# Nanobody variants against a JAB domain-containing protein

The target is a JAB domain-containing protein from Halobacteriales: MRFSHRVRALTIPEGLRDEIAAHIAASHPHEAGGYLACTRRDGRLDATEHIPLDNESQRPRRRFVARPTDDLPPEPRVFYHSHTSASTPSGLTGTDRRNIRDRFALVVFAPHGEPYSYRLFRLGLFDWREVAVTAQETTEDMARLPRLV

The starting nanobody, numbered sequentially along its chain: EVQLVESGGGLVQPGGSLTLSCAASGFTIDGLTVAWYRQAPGKKRELVAGILDDGELEYMDSVKGRFTISRDNAKNSVYLQMNSLRAEDTAVYYCATDTNTGPNSGLHRGIFDLWGQGTLVTVSS

Co-folded model of the target and the binder:
Amino acid sequence: MRFSHRVRALTIPEGLRDEIAAHIAASHPHEAGGYLACTRRDGRLDATEHIPLDNESQRPRRRFVARPTDDLPPEPRVFYHSHTSASTPSGLTGTDRRNIRDRFALVVFAPHGEPYSYRLFRLGLFDWREVAVTAQETTEDMARLPRLV
Amino acid sequence: EVQLVESGGGLVQPGGSLTLSCAASGFTIDGLTVAWYRQAPGKKRELVAGILDDGELEYMDSVKGRFTISRDNAKNSVYLQMNSLRAEDTAVYYCATDTNTGPNSGLHRGIFDLWGQGTLVTVSS
């Protein structure tokens, strides 16, 4: 029997969601971003630390750019950034799909400076694939964080 | 010392089946992304299917439901089960992996550092 290594969900505990929300609120209307350090267990990523980064973009209302020299947490990790306009998709844009090199990318849709949805994407061999995001490591549907299409 | 060796290719009629194998030697295949590519005469090499380092399986659209990729760590091998074969599946099939596991590994779409020599699959009536 082979053990499954597939990541099926990311859990973001309330304390880390509060940190993300605070970082997003402080940055709004500029896009906020950073990393979540994670551990992996039974097909699940559990976020353990939030590492906020400064947005170095020349167009920070529309893009998040990290400093090239930023120290990254070891894998597994999740890159995240916020989308700060109601007209921006709640998921990856074409620009995101082309430029994000991390294996996991989380979009936090926050058109008014507070998170409305969390959508996680995994870089695949053919395309990005969406992965569930939950508040706790329990049942996926009952604990799933909001997602908007 | 490290290598991938494909086997199991051959001549088969349309609708038939073949199992390709990709055996690794000199390193452990478990935990690595392994992909199958194919190249028909006069065409560019194309990605067919893969098993990612986290066990996720991916297939090109035209082979979904017909091809199945699997990994057997006890045999240090990856397999491609090909069913309902069509003339368009005729190609040399290659397996590939990325043995670089550092932060800048070549997992990004088609950048692999180790390739097999290929095994020919011919689907003809």
């Amino acid at each position: 029997m082979r053990f499954s290594h597939r990541v099926r969900a990311l859990t973001i505990p309330e304390g880390l969601r509060d940190e993300i929300a605070a970082h997003i609120a402080a940055s709004h209307p500029h896009e906020a971003g950073g990393y979540l350090a994670c551990t992996r267990r039974d097909g699940r990523l559990d976020a353990t630390e939030h590492i906020p980064l400064d947005n170095e973009s020349q167009r920070p209302r529309r893009r998040f750019v990290a400093r090239p020299t930023d120290d990254l947490p070891p894998e597994p990790r999740v890159f995240y950034h916020s989308h700060t306009s109601a007209s921006t998709p709640s998921g990856l844009t074409g620009t995101d799909r082309r430029n994000i090199r991390d294996r996991f990318a989380l979009v936090v849709f926050a058109p008014h400076g507070e998170p409305y949805s969390y959508r996680l994407f995994r870089l695949g061999l053919f395309d990005w694939r969406e992965v569930a995001v939950t508040a706790q490591e329990t049942t996926e549907d009952m604990a799933r964080l909001p997602r908007l299409v | 010392e490290v290598q991938l060796v494909e086997s199991g290719g051959g001549l088969v009629q349309p609708g038939g089946s073949l199992t390709l194998s990709c055996a690794a030697s000199g390193f452990t295949i478990d935990g690595l992304t392994v992909a199958w590519y194919r190249q028909a005469p006069g065409k560019k090499r194309e990605l067919v299917a893969g098993i990612l380092d986290d066990g996720e399986l991916e297939y090109m659209d035209s082979v979904k439901g017909r091809f199945t990729i699997s990994r057997d760590n006890a045999k240090n091998s990856v397999y491609l089960q090909m069913n309902s074969l069509r003339a368009e599946d005729t190609a040399v099939y290659y397996c590939a992996t990325d043995t670089n596991t550092g932060p800048n590994s070549g997992l990004h779409r088609g950048i692999f550092d180790l390739w097999g020599q290929g095994t020919l699959v011919t689907v003809s009536s």

All structures and binding outcomes here are computed predictions, with no assay behind them.

## CDR2 and the target's arginines

Trial 1 makes G55->T/E56->Y/H108->W in the binder. In CDR2, G55 has no stable contact, while E56 lies against target R6 and R122 and forms a salt bridge with R129. In CDR3, H108 rests on target R101. The predicted effect is negative, and the starting design remains the parent, the best so far and the basis of the next trial. No reliable pose emerges, so the cause is unclear.

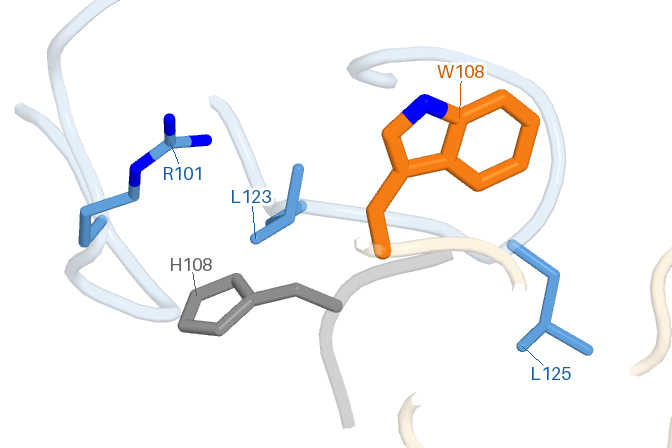
H108->W laid onto the parent's pose near target R101, L123 and L125, with the old side chain gray, the new one orange and target residues blue. These views use one predicted model apiece and draw its polar contacts as dashes; only those that persist from model to model count as bonds in the text.

Trial 2 makes E56->D/E58->H/G102->R. E56 sits among the target's arginines, E58 in CDR2 hydrogen-bonds to the backbone of target L125 and F126, and G102 in CDR3 has no steady partner. The variant comes out far behind in the prediction and cannot be placed confidently. Carboxylates accept backbone hydrogen bonds well, so losing E58 may contribute.

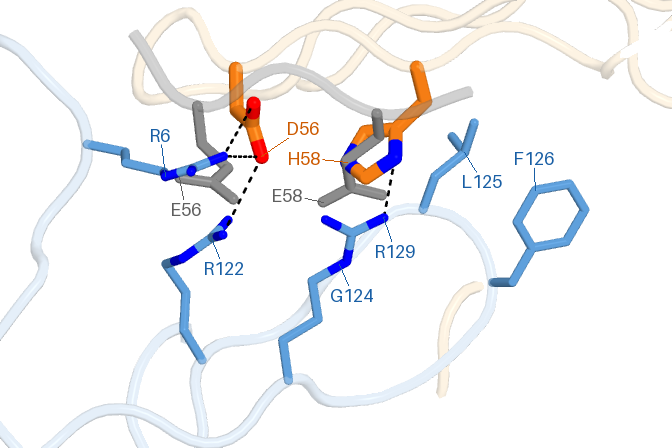
E56->D/E58->H with target R6, R122, L125, F126 and R129.

Trial 3, E56->I/D98->N, removes the acid paired with target R129 and a CDR3 acid with no lasting contact. The predicted effect is positive, and this becomes the parent. I56 lies against target R6 and R129, plausibly using their nonpolar stems. The salt bridge appears dispensable, though either change could supply the gain.

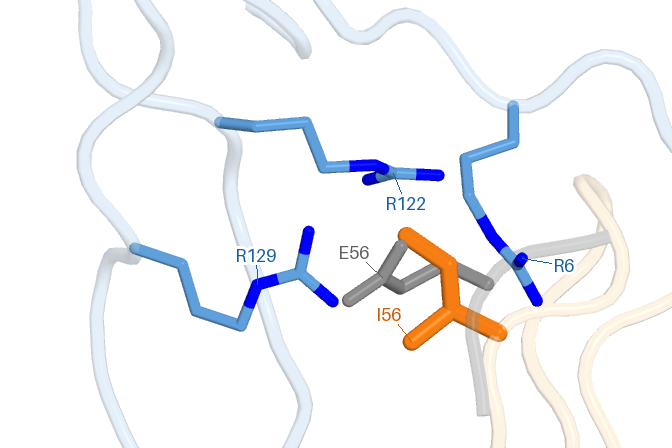
E56->I among target R6, R122 and R129.

Trial 4 makes G50->Y/D54->Y in CDR2. G50 grazes target L125, while D54 pairs with target R122 and hydrogen-bonds through its backbone to S4 and R6. The predicted effect is strongly negative, with no dependable pose. A lost charge pair and crowding by the rings are both plausible causes.

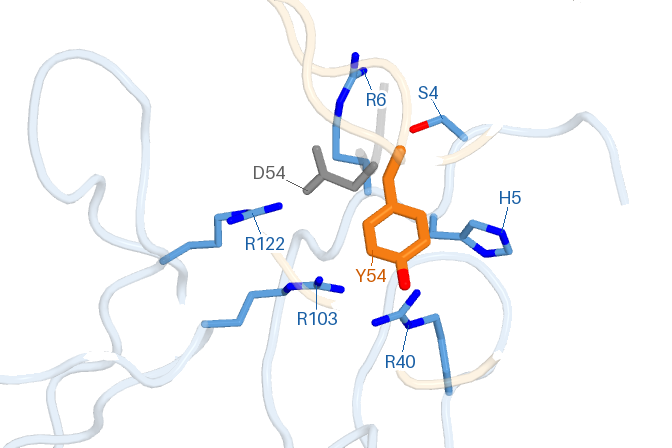
D54->Y laid onto the parent's pose near target S4, R6 and R122.

In trial 5, G50->Y/G55->Y/H108->V, the glycines brush target L125 and S4 respectively, and H108 leans on target L123. This comes out far behind in the prediction. Its placement is uncertain, but CDR2 may need glycine's small size or backbone freedom.

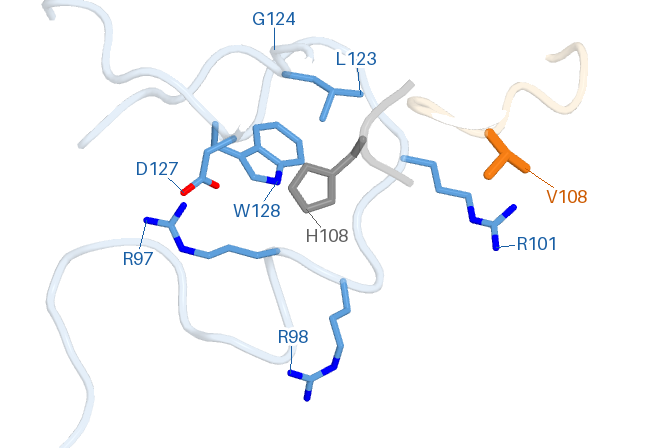
H108->V laid onto the parent's pose near target R101 and L123.

## CDR3 and target R101

Trial 6 makes N104->F/G106->D/H108->R in CDR3. N104 skims target R101, G106 has no steady contact, and H108 rests on target L123. The variant comes out ahead in the prediction and is carried forward. F104 lies against target L72, R101 and D102, D106 just reaches R101, and R108 meets L123 and, despite their like charges, R101. The backbone of binder P103 gains a hydrogen bond to target R77. The added aromatic packing is a likely contributor, though it is not tested alone.

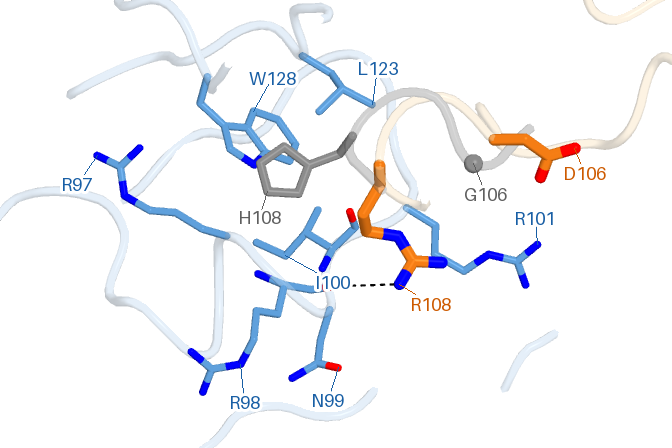
G106->D/H108->R near target R97, R101 and L123.

## Around target L125

Trial 7 makes T33->I/F112->R. T33 in CDR1 sits against target L125, which F112 in CDR3 only grazes. Here the predicted effect is negative. Both new residues make marginal contact with that leucine, and binder F104 loses its packing. The changes may disturb how CDR3 is supported.

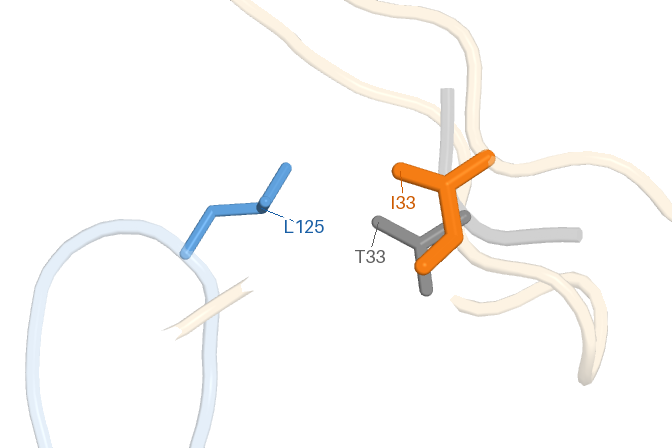
T33->I beside target L125.

Trial 8 makes G31->D/E58->N/G102->R. G31 in CDR1 brushes target R2, G102 has no stable contact, and E58 bonds to the backbone of target L125 and pairs with R129. It comes out far behind in the prediction, without a trustworthy pose. Asparagine, shorter and neutral, may be unable to keep the glutamate's interactions.

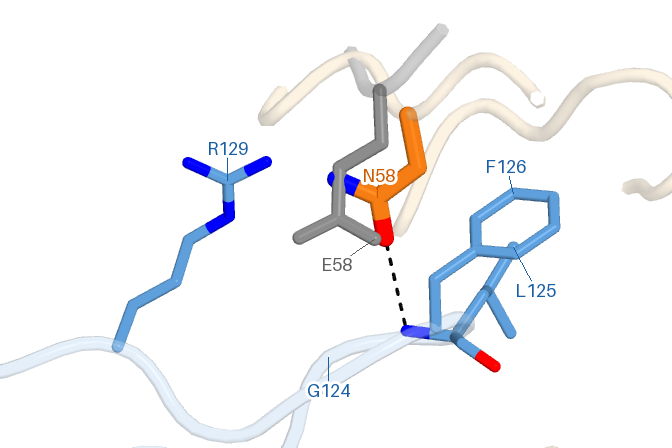
E58->N near target G124, L125, F126 and R129.

## The charged surface around target E75 and R103

Trial 9, I56->E/L107->K/R108->H, restores two starting residues and adds a lysine to CDR3. I56 touches target R6 and R122, L107 and R108 touch target L123, and R108 lies close to the positive target R101. The predicted effect is positive, making this the parent.

In a shifted pose, E56 forms salt bridges with target R40, R122 and R129 and bonds to the backbone of V7. K107 pairs with target E75, although R77 is near. H108 hydrogen-bonds to the same glutamate and lies against target D102, R103 and L123. Better charge matching probably helps, and the preferred residue at binder position 56 may depend on the pose.

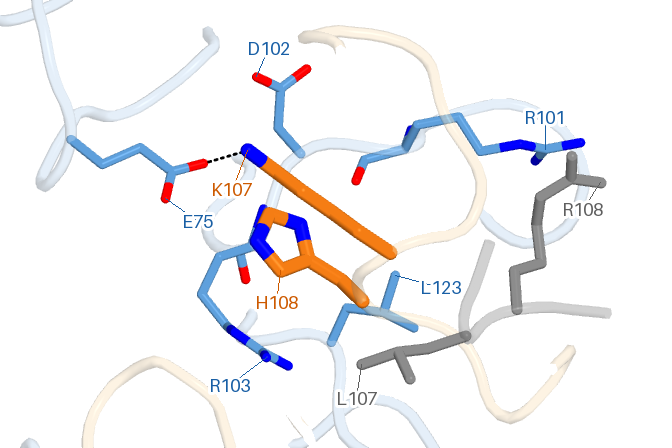
L107->K/R108->H near target E75, R101 and L123, with the old binder laid onto the new pose.

Trial 10 makes G55->Q/H108->V/F112->L. G55 has no steady partner, H108 bonds to target E75, and F112 grazes target L125. The result comes out far behind in the prediction. The binder shifts, V108 settles on target L123 and L125, and binder T33 loses its packing. Valine's side chain cannot hydrogen-bond, which may explain part of the loss.

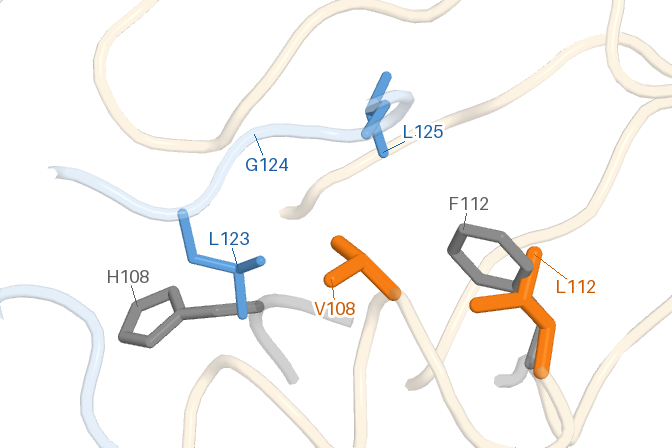
H108->V/F112->L near target L123 and L125, with the old binder laid onto the new pose.

Trial 11 makes D53->G/D54->E/S105->T. In CDR2, D53 pairs with target R103, and D54 with target R40, R103 and R122. S105 in CDR3 skims target R101. The predicted effect is large and negative. G53 and T105 make no stable contact, and E54 keeps target R103 and R122 but loses R40. Both the charge and the reach of these acids may matter.

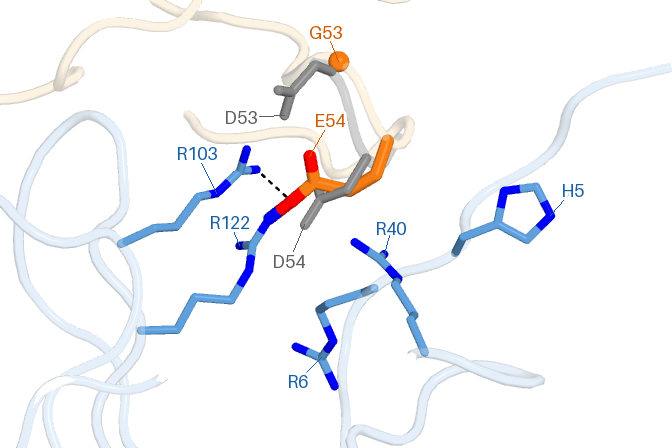
D53->G/D54->E near target R40, R103 and R122, with the old binder laid onto the new pose.

Trial 12, L52->D/G55->Y, replaces a CDR2 leucine resting on target R103 and L125, and a glycine with no lasting contact. It comes out far behind in the prediction, and no pose is reliable. Aspartate probably suits the target's leucine poorly, and tyrosine may strain the loop.

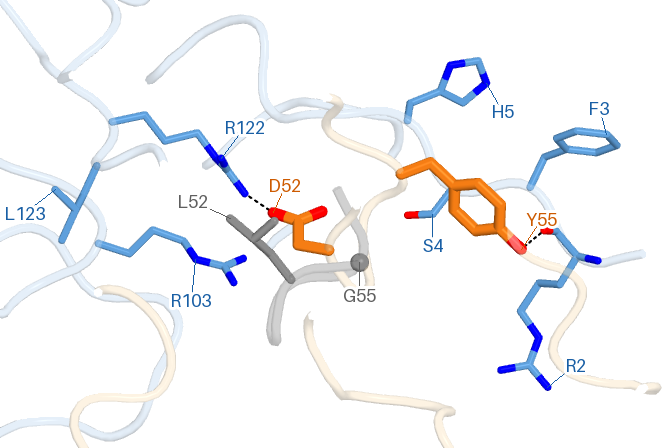
L52->D/G55->Y near target F3, S4, R103 and R122.

## CDR3 and the target loop around R98

Trial 13 makes E56->S/P103->Y/R109->W. E56 engages the target's arginine cluster. In CDR3, P103 touches target L72, and R109 hydrogen-bonds to the backbone of target R97, R98 and I100. The predicted effect is strongly negative. In an altered pose, S56 bonds to target R129, Y103 meets target E75 and R103, and W109 lies on target L125. The new packing apparently fails to repay the lost polar contacts.

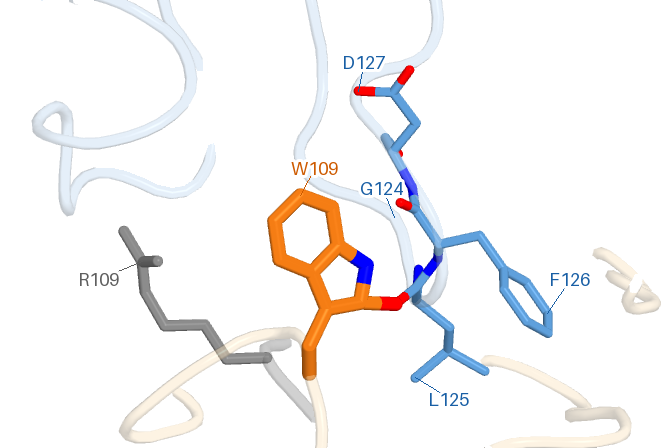
R109->W near target L125 and F126, with the old binder laid onto the new pose.

Trial 14 makes D54->P/D106->R/R109->L. D54 pairs with target R40, R103 and R122, D106 pairs with target R101, and R109 holds the target loop's backbone. The variant comes out far behind in the prediction. The binder moves: P54 touches target S4 and R40, R106 bonds to target Y35, and L109 lies along target R103 and L123 to L125. Giving up the salt bridges and backbone bonds is the likely cost.

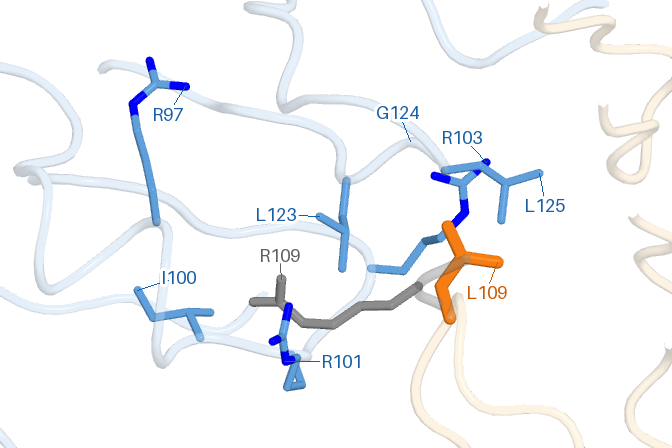
R109->L with target R97, I100, R103 and L123.

Trial 15 makes F104->E/H108->D/F112->Y. F104 rests on target P68 and L72, H108 bonds to target E75, and F112 brushes target L125. The predicted effect is sharply negative. After a shift in pose, D108 pairs with target R103, E104 sits near target E75, and Y112 remains peripheral. Lost nonpolar packing and repulsion between acids may outweigh the new salt bridge.

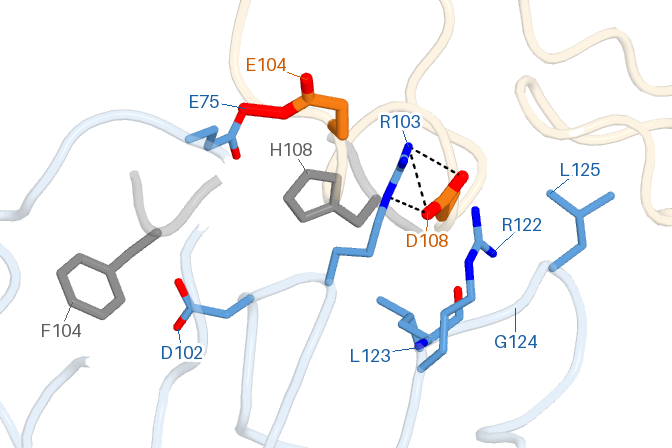
F104->E/H108->D near target E75, R103 and L123.

## CDR2 and the target backbone at L125

Trial 16 makes L52->W/E58->S/H108->Q. L52 lies on target R103 and L125, E58 pairs with target R122 and bonds to the L125 backbone, and H108 bonds to target E75. This comes out far behind in the prediction, with no convincing placement. Tryptophan may be too bulky, or serine too short.

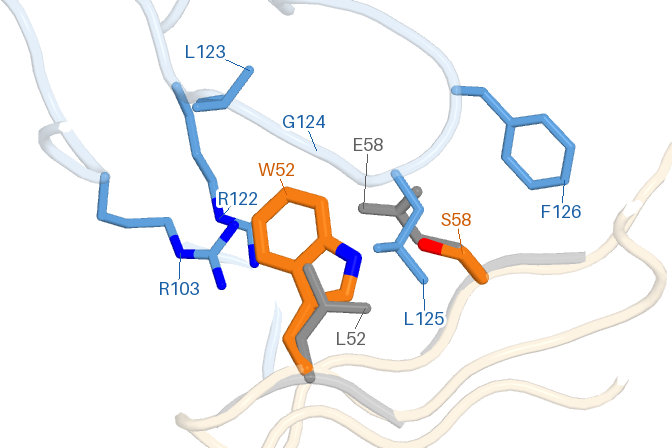
L52->W/E58->S laid onto the parent's pose near target R103, R122 and L125.

Trial 17, E58->I/D106->M, puts nonpolar residues in place of the acids paired with target R122 and R101. The predicted effect is strongly negative, and the pose is unresolved. Neither side chain can form a salt bridge, and isoleucine cannot keep the bond to the target backbone, which plausibly explains the drop.

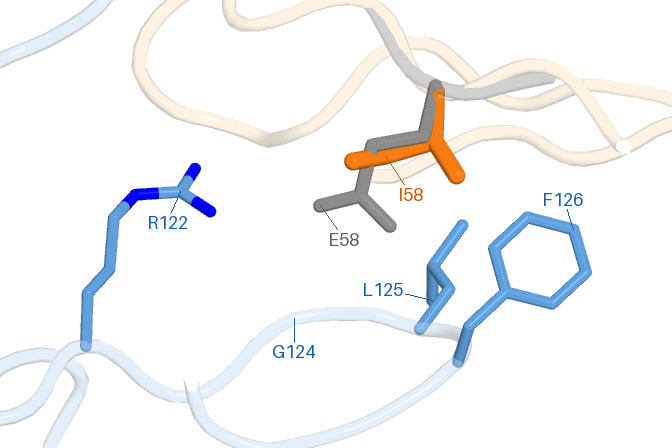
E58->I laid onto the parent's pose near target R122, L125 and F126.

## The whole interface

The best design comes from trial 9 and is far ahead of the start in the prediction, with a moderately confident interface. Its net changes are D98->N/N104->F/G106->D/L107->K, since positions 56 and 108 return to their starting residues.

Its sequence is: EVQLVESGGGLVQPGGSLTLSCAASGFTIDGLTVAWYRQAPGKKRELVAGILDDGELEYMDSVKGRFTISRDNAKNSVYLQMNSLRAEDTAVYYCATNTNTGPFSDKHRGIFDLWGQGTLVTVSS

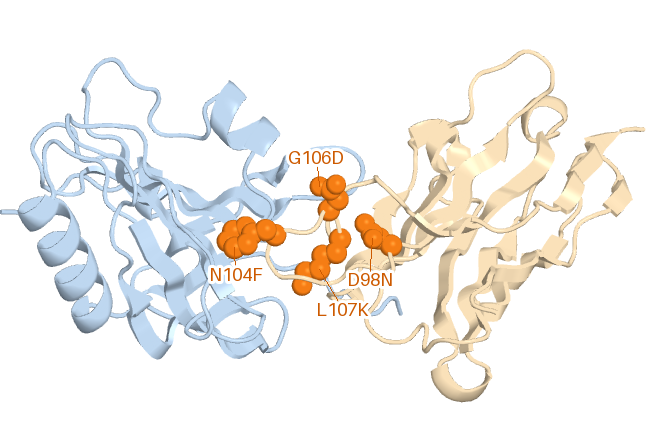
The final complex, with the target pale blue, the binder pale orange and side chains that differ from the start as orange spheres.

The predictions favor an acidic CDR2, with D53, D54, E56 and E58 facing the target's arginines. Every variant replacing E58, which also bonds to the target backbone, falls far behind, whereas position 56 accepts isoleucine in one setting. Binder T33 and L52, with framework L47 and M60, provide a largely nonpolar surface for target L125 and F126.

In CDR3, the predictions favor nonpolar P103 and F104 against target L72, an acid at 106 for target R101, lysine at 107 and histidine at 108 for target E75, and arginine at 109 for the backbone around target R98.

They disfavor enlarging binder G50 or G55, replacing D54, E58 or R109, and placing acids at nonpolar binder positions 52 and 104. Because every trial combines changes, each of these preferences is an inference from groups of changes.